# Nanobody variants against a RelE/ParE family toxin

The starting design is a 119-residue nanobody that lies against a helix of its target, a type II toxin-antitoxin system RelE/ParE family toxin from Streptomycetaceae. All structures and outcomes here are computed, and none has been checked by experiment.

Target sequence: MSRYRITYAPPADATLAKMTGAEIFRAAVAATIGTDPYGHGSTPVRGDRDRREATVHQAFLRYVISPSVLTVTVVRLITID

Starting design: QLQLVESGGGLVQAGGSLRLSCTASGRTILMGWFRQGPGKEREFVALIVVITGTTYYADSVKGRFTISRDNAKNTLYLQMNSLKSEDTAVYYCAALTPANFKPFNGFYWGKGTRVTVSS

This is the structural model for those sequences.
Amino acid sequence: MSRYRITYAPPADATLAKMTGAEIFRAAVAATIGTDPYGHGSTPVRGDRDRREATVHQAFLRYVISPSVLTVTVVRLITID
Amino acid sequence: QLQLVESGGGLVQAGGSLRLSCTASGRTILMGWFRQGPGKEREFVALIVVITGTTYYADSVKGRFTISRDNAKNTLYLQMNSLKSEDTAVYYCAALTPANFKPFNGFYWGKGTRVTVSS
């Protein structure tokens, strides 16, 4: 199991800043995607295994994995209200 | 089915300390504490990522509360210091499990332990 740093790029960072329970969401992403970014029901985008989509804690995420630097960049975040 | 059993609640004077415990019956990936005060909605207190030990705190408890975990005992702790009357609540242990998680609610919950802070 690897530890990935999670970063949020625009526009996902702005969405996160407005989110009720943002720290709960950060923790949930770190515990799931941050420990196994290829797992947890995620699917590749257009066959690119390092560009993935998943649902965590009732939010949709699109993210990019950079395995050489152990970093996940969340590029899109849509909350389900 | 994951079971979470809290203990350590009680009556304490303002400025005092209390330690809560929660034992999990199975594997977890995220554990933490939520609380529900009188007439309030349940609110986040603290979370810990099981594998990495990374912690998250609500602003209202930063510097006063410390979440920790004993991996060998599968037991979660909340050390509560400098307690205030506003900390009076039922405290709930919460956890996420590995694969086969429930997509609609996410967390498993304990039954709660009552903390009352008197002035």

Residues are numbered sequentially along each chain, with no antibody numbering scheme. Binder F34, F44, L47 and F107 gather around target I24, and F107 also reaches target H57. Binder L30, V49 and Y56 cover the alanine-rich stretch from target R26 to A31. Toward the target's N-terminus, binder I51 meets target M1 and T35, and binder T52 meets target R3.

Each mutant is made from the running best and compared with it, beginning with this design.

## F104P

Binder F104 only grazes target Q58. With proline in its place, predicted binding is unchanged, and the starting design stays. Proline makes the same marginal contact, suggesting that the aromatic ring contributes little here.

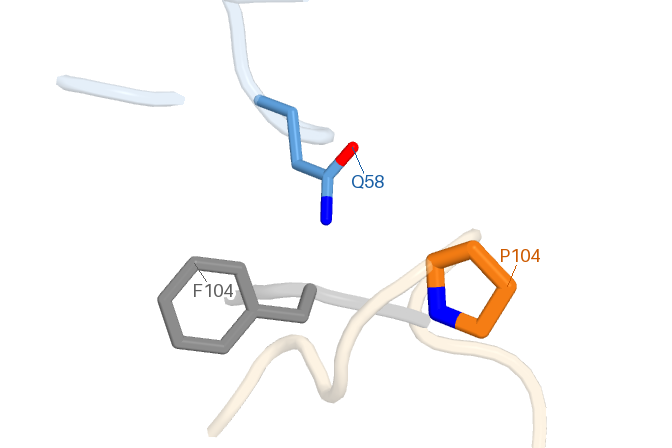
F104P near target Q58, with the old side chain in gray overlaid on the new pose, the new one in orange and target residues in blue. Only one of the repeated predictions is pictured each time, with dashes for its possible hydrogen bonds; the discussion ignores those that don't recur across predictions.

## F107T

Binder F107 rests against target I24 and H57. The threonine mutant ranks far lower and is dropped. It has no reliable modelled pose, plausibly because a small polar side chain can neither cover the isoleucine nor span the gap to the histidine.

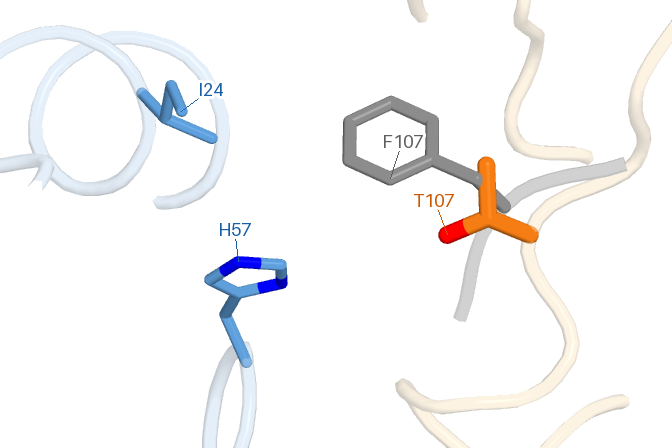
F107T overlaid on the earlier pose, with target I24 and H57.

## V49Y

Binder V49 sits against target A31. Tyrosine is predicted to be strongly deleterious, so valine stays. The mutant cannot be placed with confidence. An alanine surface lets the binder approach closely, which probably leaves no room for a large ring.

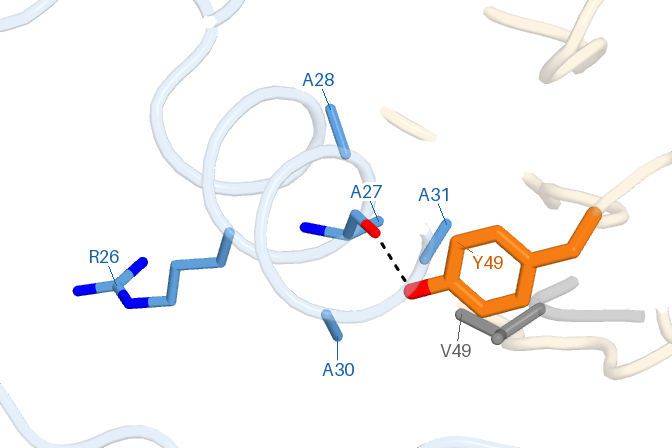
V49Y beside target R26, A27, A28, A30 and A31.

## T54E

Binder T54 has no consistent contact with the target. Glutamate ranks higher, and this mutant becomes the running best. E54 itself only brushes target A30, but binder F101 now packs against target T32 and H40. The benefit may come from a shift in how the binder sits, since the glutamate's own contact explains little.

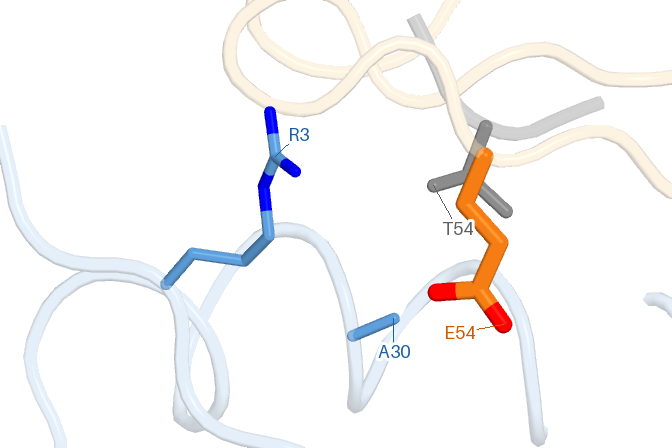
T54E with target R3 and A30.

## F101Y

Binder F101 lies against target T32 and H40. Tyrosine is predicted to be neutral and is not adopted. It makes only light contact with target H40 and G41, and the contacts do not explain why this looser fit carries no evident cost.

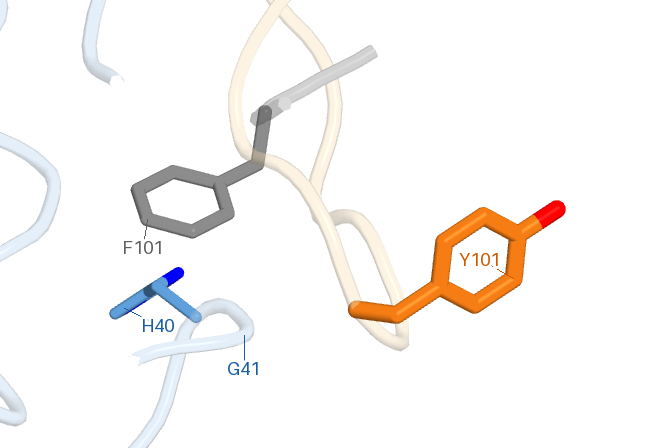
F101Y near target H40 and G41, with the old binder overlaid on the new pose.

## P103H

Binder P103 lightly touches target T55 and H57. Histidine improves predicted binding and is carried forward with T54E. H103 forms a backbone hydrogen bond to target H57, and its neighbours engage too: F101 bonds to that histidine backbone to backbone, K102 packs against target T55, and F104 against target Q58. Removing proline's constraint probably lets the loop settle along the target.

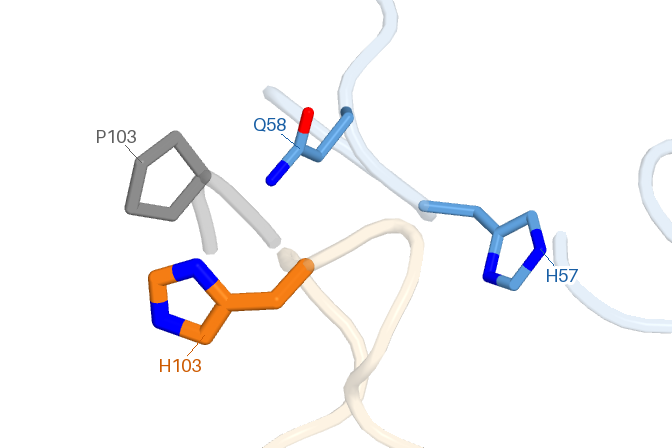
P103H near target H57 and Q58, with the old binder overlaid on the new pose.

## L96F

Binder L96 just reaches target A28. The predicted effect of phenylalanine is negative, and leucine is retained. The ring packs against target A28 and H57, but binder H103 and F107 lose their contacts with that histidine, and binder K102 loses its packing with target T55. The added bulk seems to displace its neighbours.

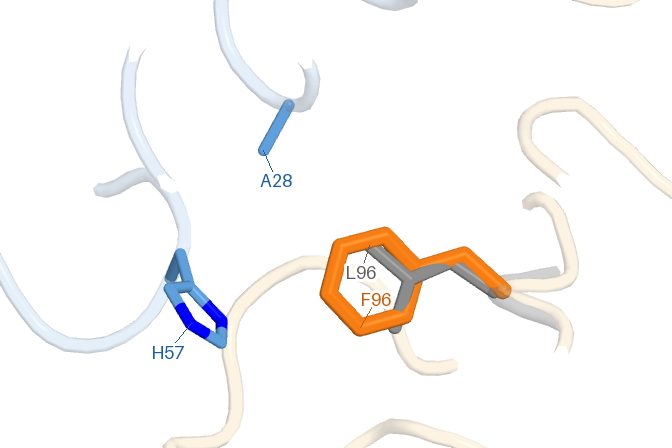
L96F with target A28 and H57.

## F101W

Binder F101 now contacts target T32, H40 and V56, alongside its backbone bond to target H57. Tryptophan is expected to reduce affinity and is set aside. It keeps the same packing partners, but the backbone bond disappears, as does the packing of binder K102 against target T55. The larger ring may lift the loop out of position.

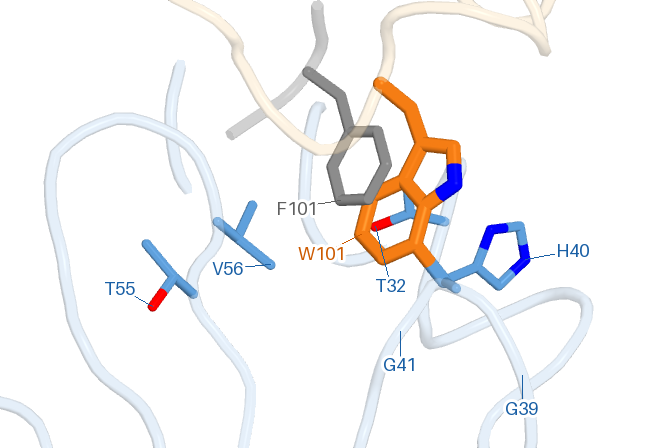
F101W among target T32, H40, T55 and V56.

## G53A

Binder G53 makes no lasting target contact. Alanine ranks about the same, so glycine remains. A53 also stays clear of the target, while target R3 trades a backbone hydrogen bond with binder T52 for a salt bridge with binder E54. These changes may offset each other.

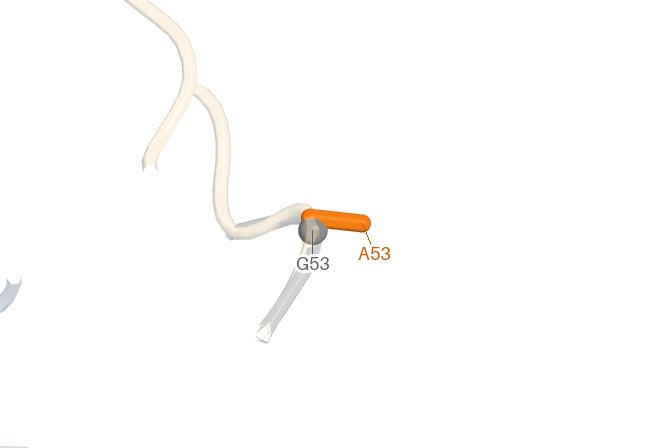
G53A, with no target residue close enough to be drawn.

## F104Q

In the running best, binder F104 leans on target Q58. Glutamine leaves predicted binding unchanged and is not kept. It skims target H57 and I80, and target R3 again exchanges its bond to binder T52 for a salt bridge to binder E54. The phenylalanine ring appears dispensable.

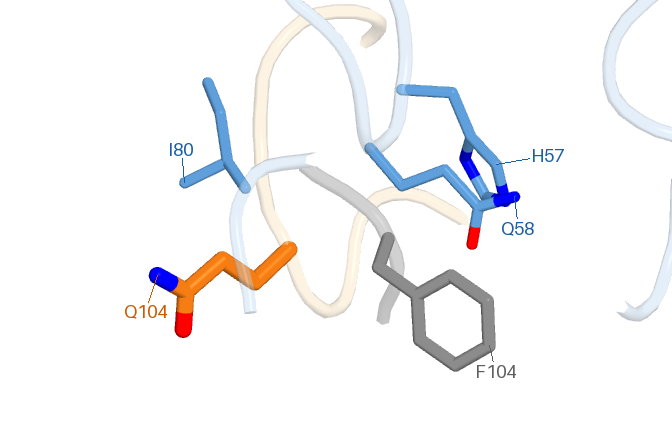
F104Q with target H57, Q58 and I80.

## L47N

Binder L47 covers target I24 and A27. Predicted binding is sharply reduced with asparagine, and the replacement is discarded. No dependable pose emerges. An amide in this hydrophobic patch would likely give up water without finding hydrogen-bond partners in return.

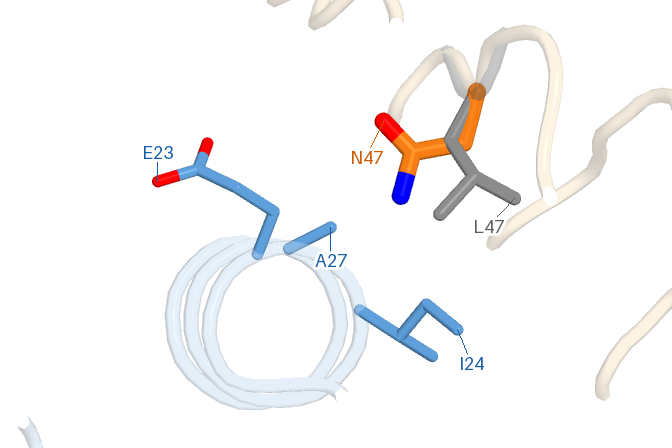
L47N overlaid on the earlier pose, with target E23, I24 and A27.

## T52E

Binder T52 packs against target R3 and shares a backbone hydrogen bond with it. Glutamate has a large negative predicted effect, so threonine stays. The mutant's placement is uncertain. Although its charge complements arginine, the longer side chain may not fit a site that depends on a close backbone approach.

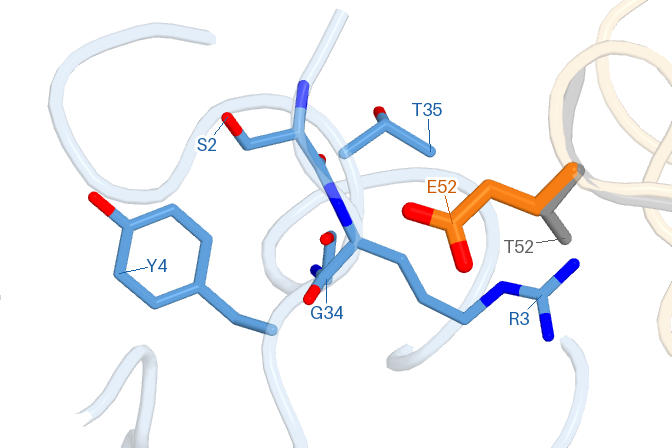
T52E overlaid on the earlier pose, with target S2, R3, Y4, G34 and T35.

## K102N

Binder K102 contacts target T55, and its backbone bonds to the backbones of target H57 and Q58. The asparagine mutant ranks about level with the running best, which stands. N102 keeps the packing but loses those bonds, and binder H103 loses its bond to target H57. Neither these bonds nor the positive charge appears essential.

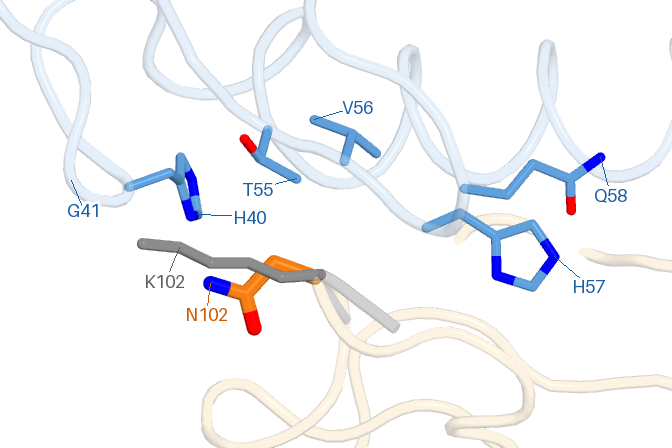
K102N beside target T55, V56, H57 and Q58.

## L30I

Binder L30 spans target A27, A28 and A31. Isoleucine is expected to reduce affinity greatly and is rejected. The mutant yields no trustworthy pose. Since the two residues match in size and are both hydrophobic, the likely problem is shape: isoleucine branches closer to the backbone.

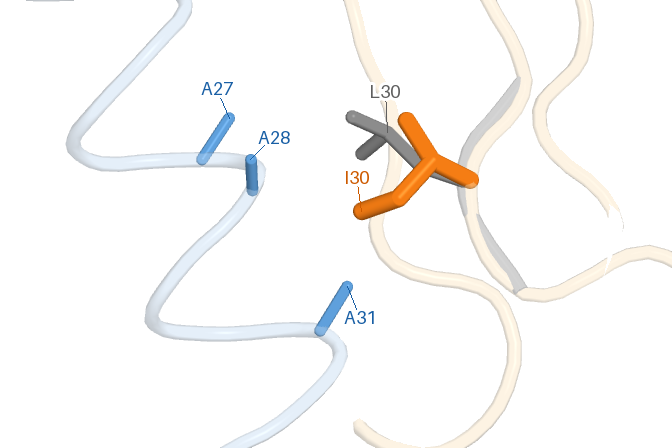
L30I overlaid on the earlier pose, with target A27, A28 and A31.

## F104P on the T54E/P103H background

Binder F104 packs against target Q58, which it only grazed in the starting design. Proline is predicted to be beneficial here and joins the running best. P104 keeps that packing, although binder H103 loses its backbone bond to target H57. The same replacement was neutral at the start, so its value depends on the background. With the proline at 103 gone, one at 104 may steady the loop in a more suitable shape.

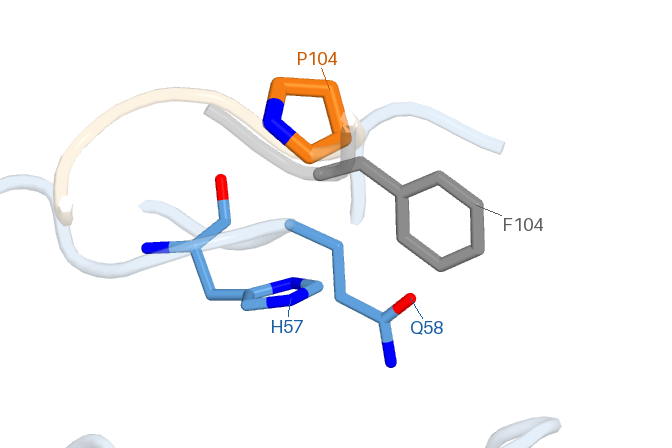
F104P with target H57 and Q58.

## H103A

Binder H103 now has only a glancing contact with target H57. Alanine is predicted to be neutral, and histidine is retained. A103 makes a backbone hydrogen bond to target H57. This suggests that the earlier gain from P103H owed more to removing proline than to adding an imidazole ring.

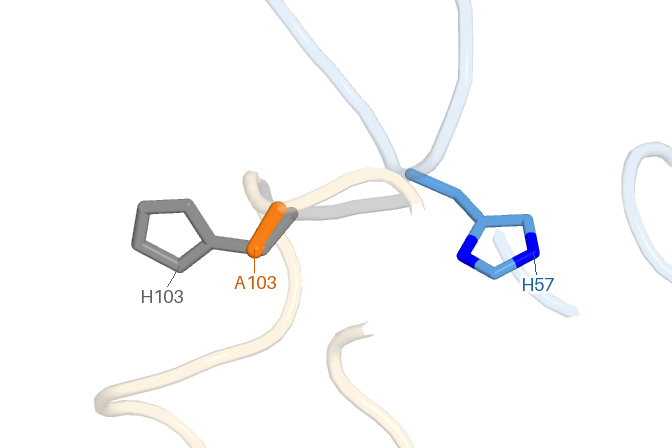
H103A beside target H57.

## L30M

Binder L30 still lies across target A27, A28 and A31. Methionine ranks far lower and is not carried forward. It keeps target A27 and A28 but loses target A31, and binder I51 no longer packs against target M1. Together with L30I, this points to a site that needs leucine's particular branched shape.

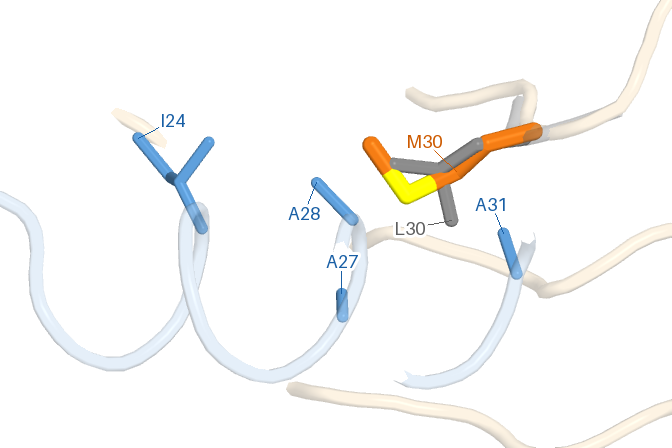
L30M with target I24, A27, A28 and A31.

## T54E/P103H/F104P

The best design overall carries T54E/P103H/F104P. It ranks far higher than the starting design, and its interface is predicted with confidence.

Final design: QLQLVESGGGLVQAGGSLRLSCTASGRTILMGWFRQGPGKEREFVALIVVITGETYYADSVKGRFTISRDNAKNTLYLQMNSLKSEDTAVYYCAALTPANFKHPNGFYWGKGTRVTVSS

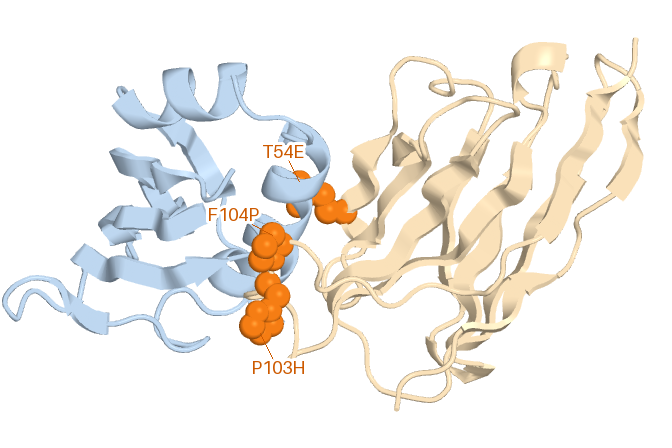
The whole final complex, with the target in pale blue, the binder in pale orange and the T54E/P103H/F104P side chains as orange spheres.

## What this target wants from a binder

The predictions favor a closely fitted hydrophobic surface over the target helix. Binder F34, F44, L47 and F107 surround target I24, while binder L30, V49 and Y56 cover the neighbouring alanines. Among the side chains compared, the preferred ones are leucine at 30 and 47, compact valine at 49, phenylalanine at 107, and short threonine at 52 beside target R3. Binder F34, F44, I51 and Y56 are never varied, so their importance is inferred from contacts alone.

The predictions also favor a binder loop that follows target T55 to Q58, with F101 packed against target T32, H40 and V56 and its backbone bonded to target H57. Loop shape seems to matter more than most of its side chains: histidine or alanine serves at 103, lysine or asparagine at 102, and proline helps at 104 once T54E/P103H is present. Glutamate is favored at binder 54, though the reason is unclear.

The changes predicted to be worth avoiding in the binder are extra bulk at 49 or 96, tryptophan at 101, small polar residues at 47 or 107, glutamate at 52, and even conservative replacements of L30.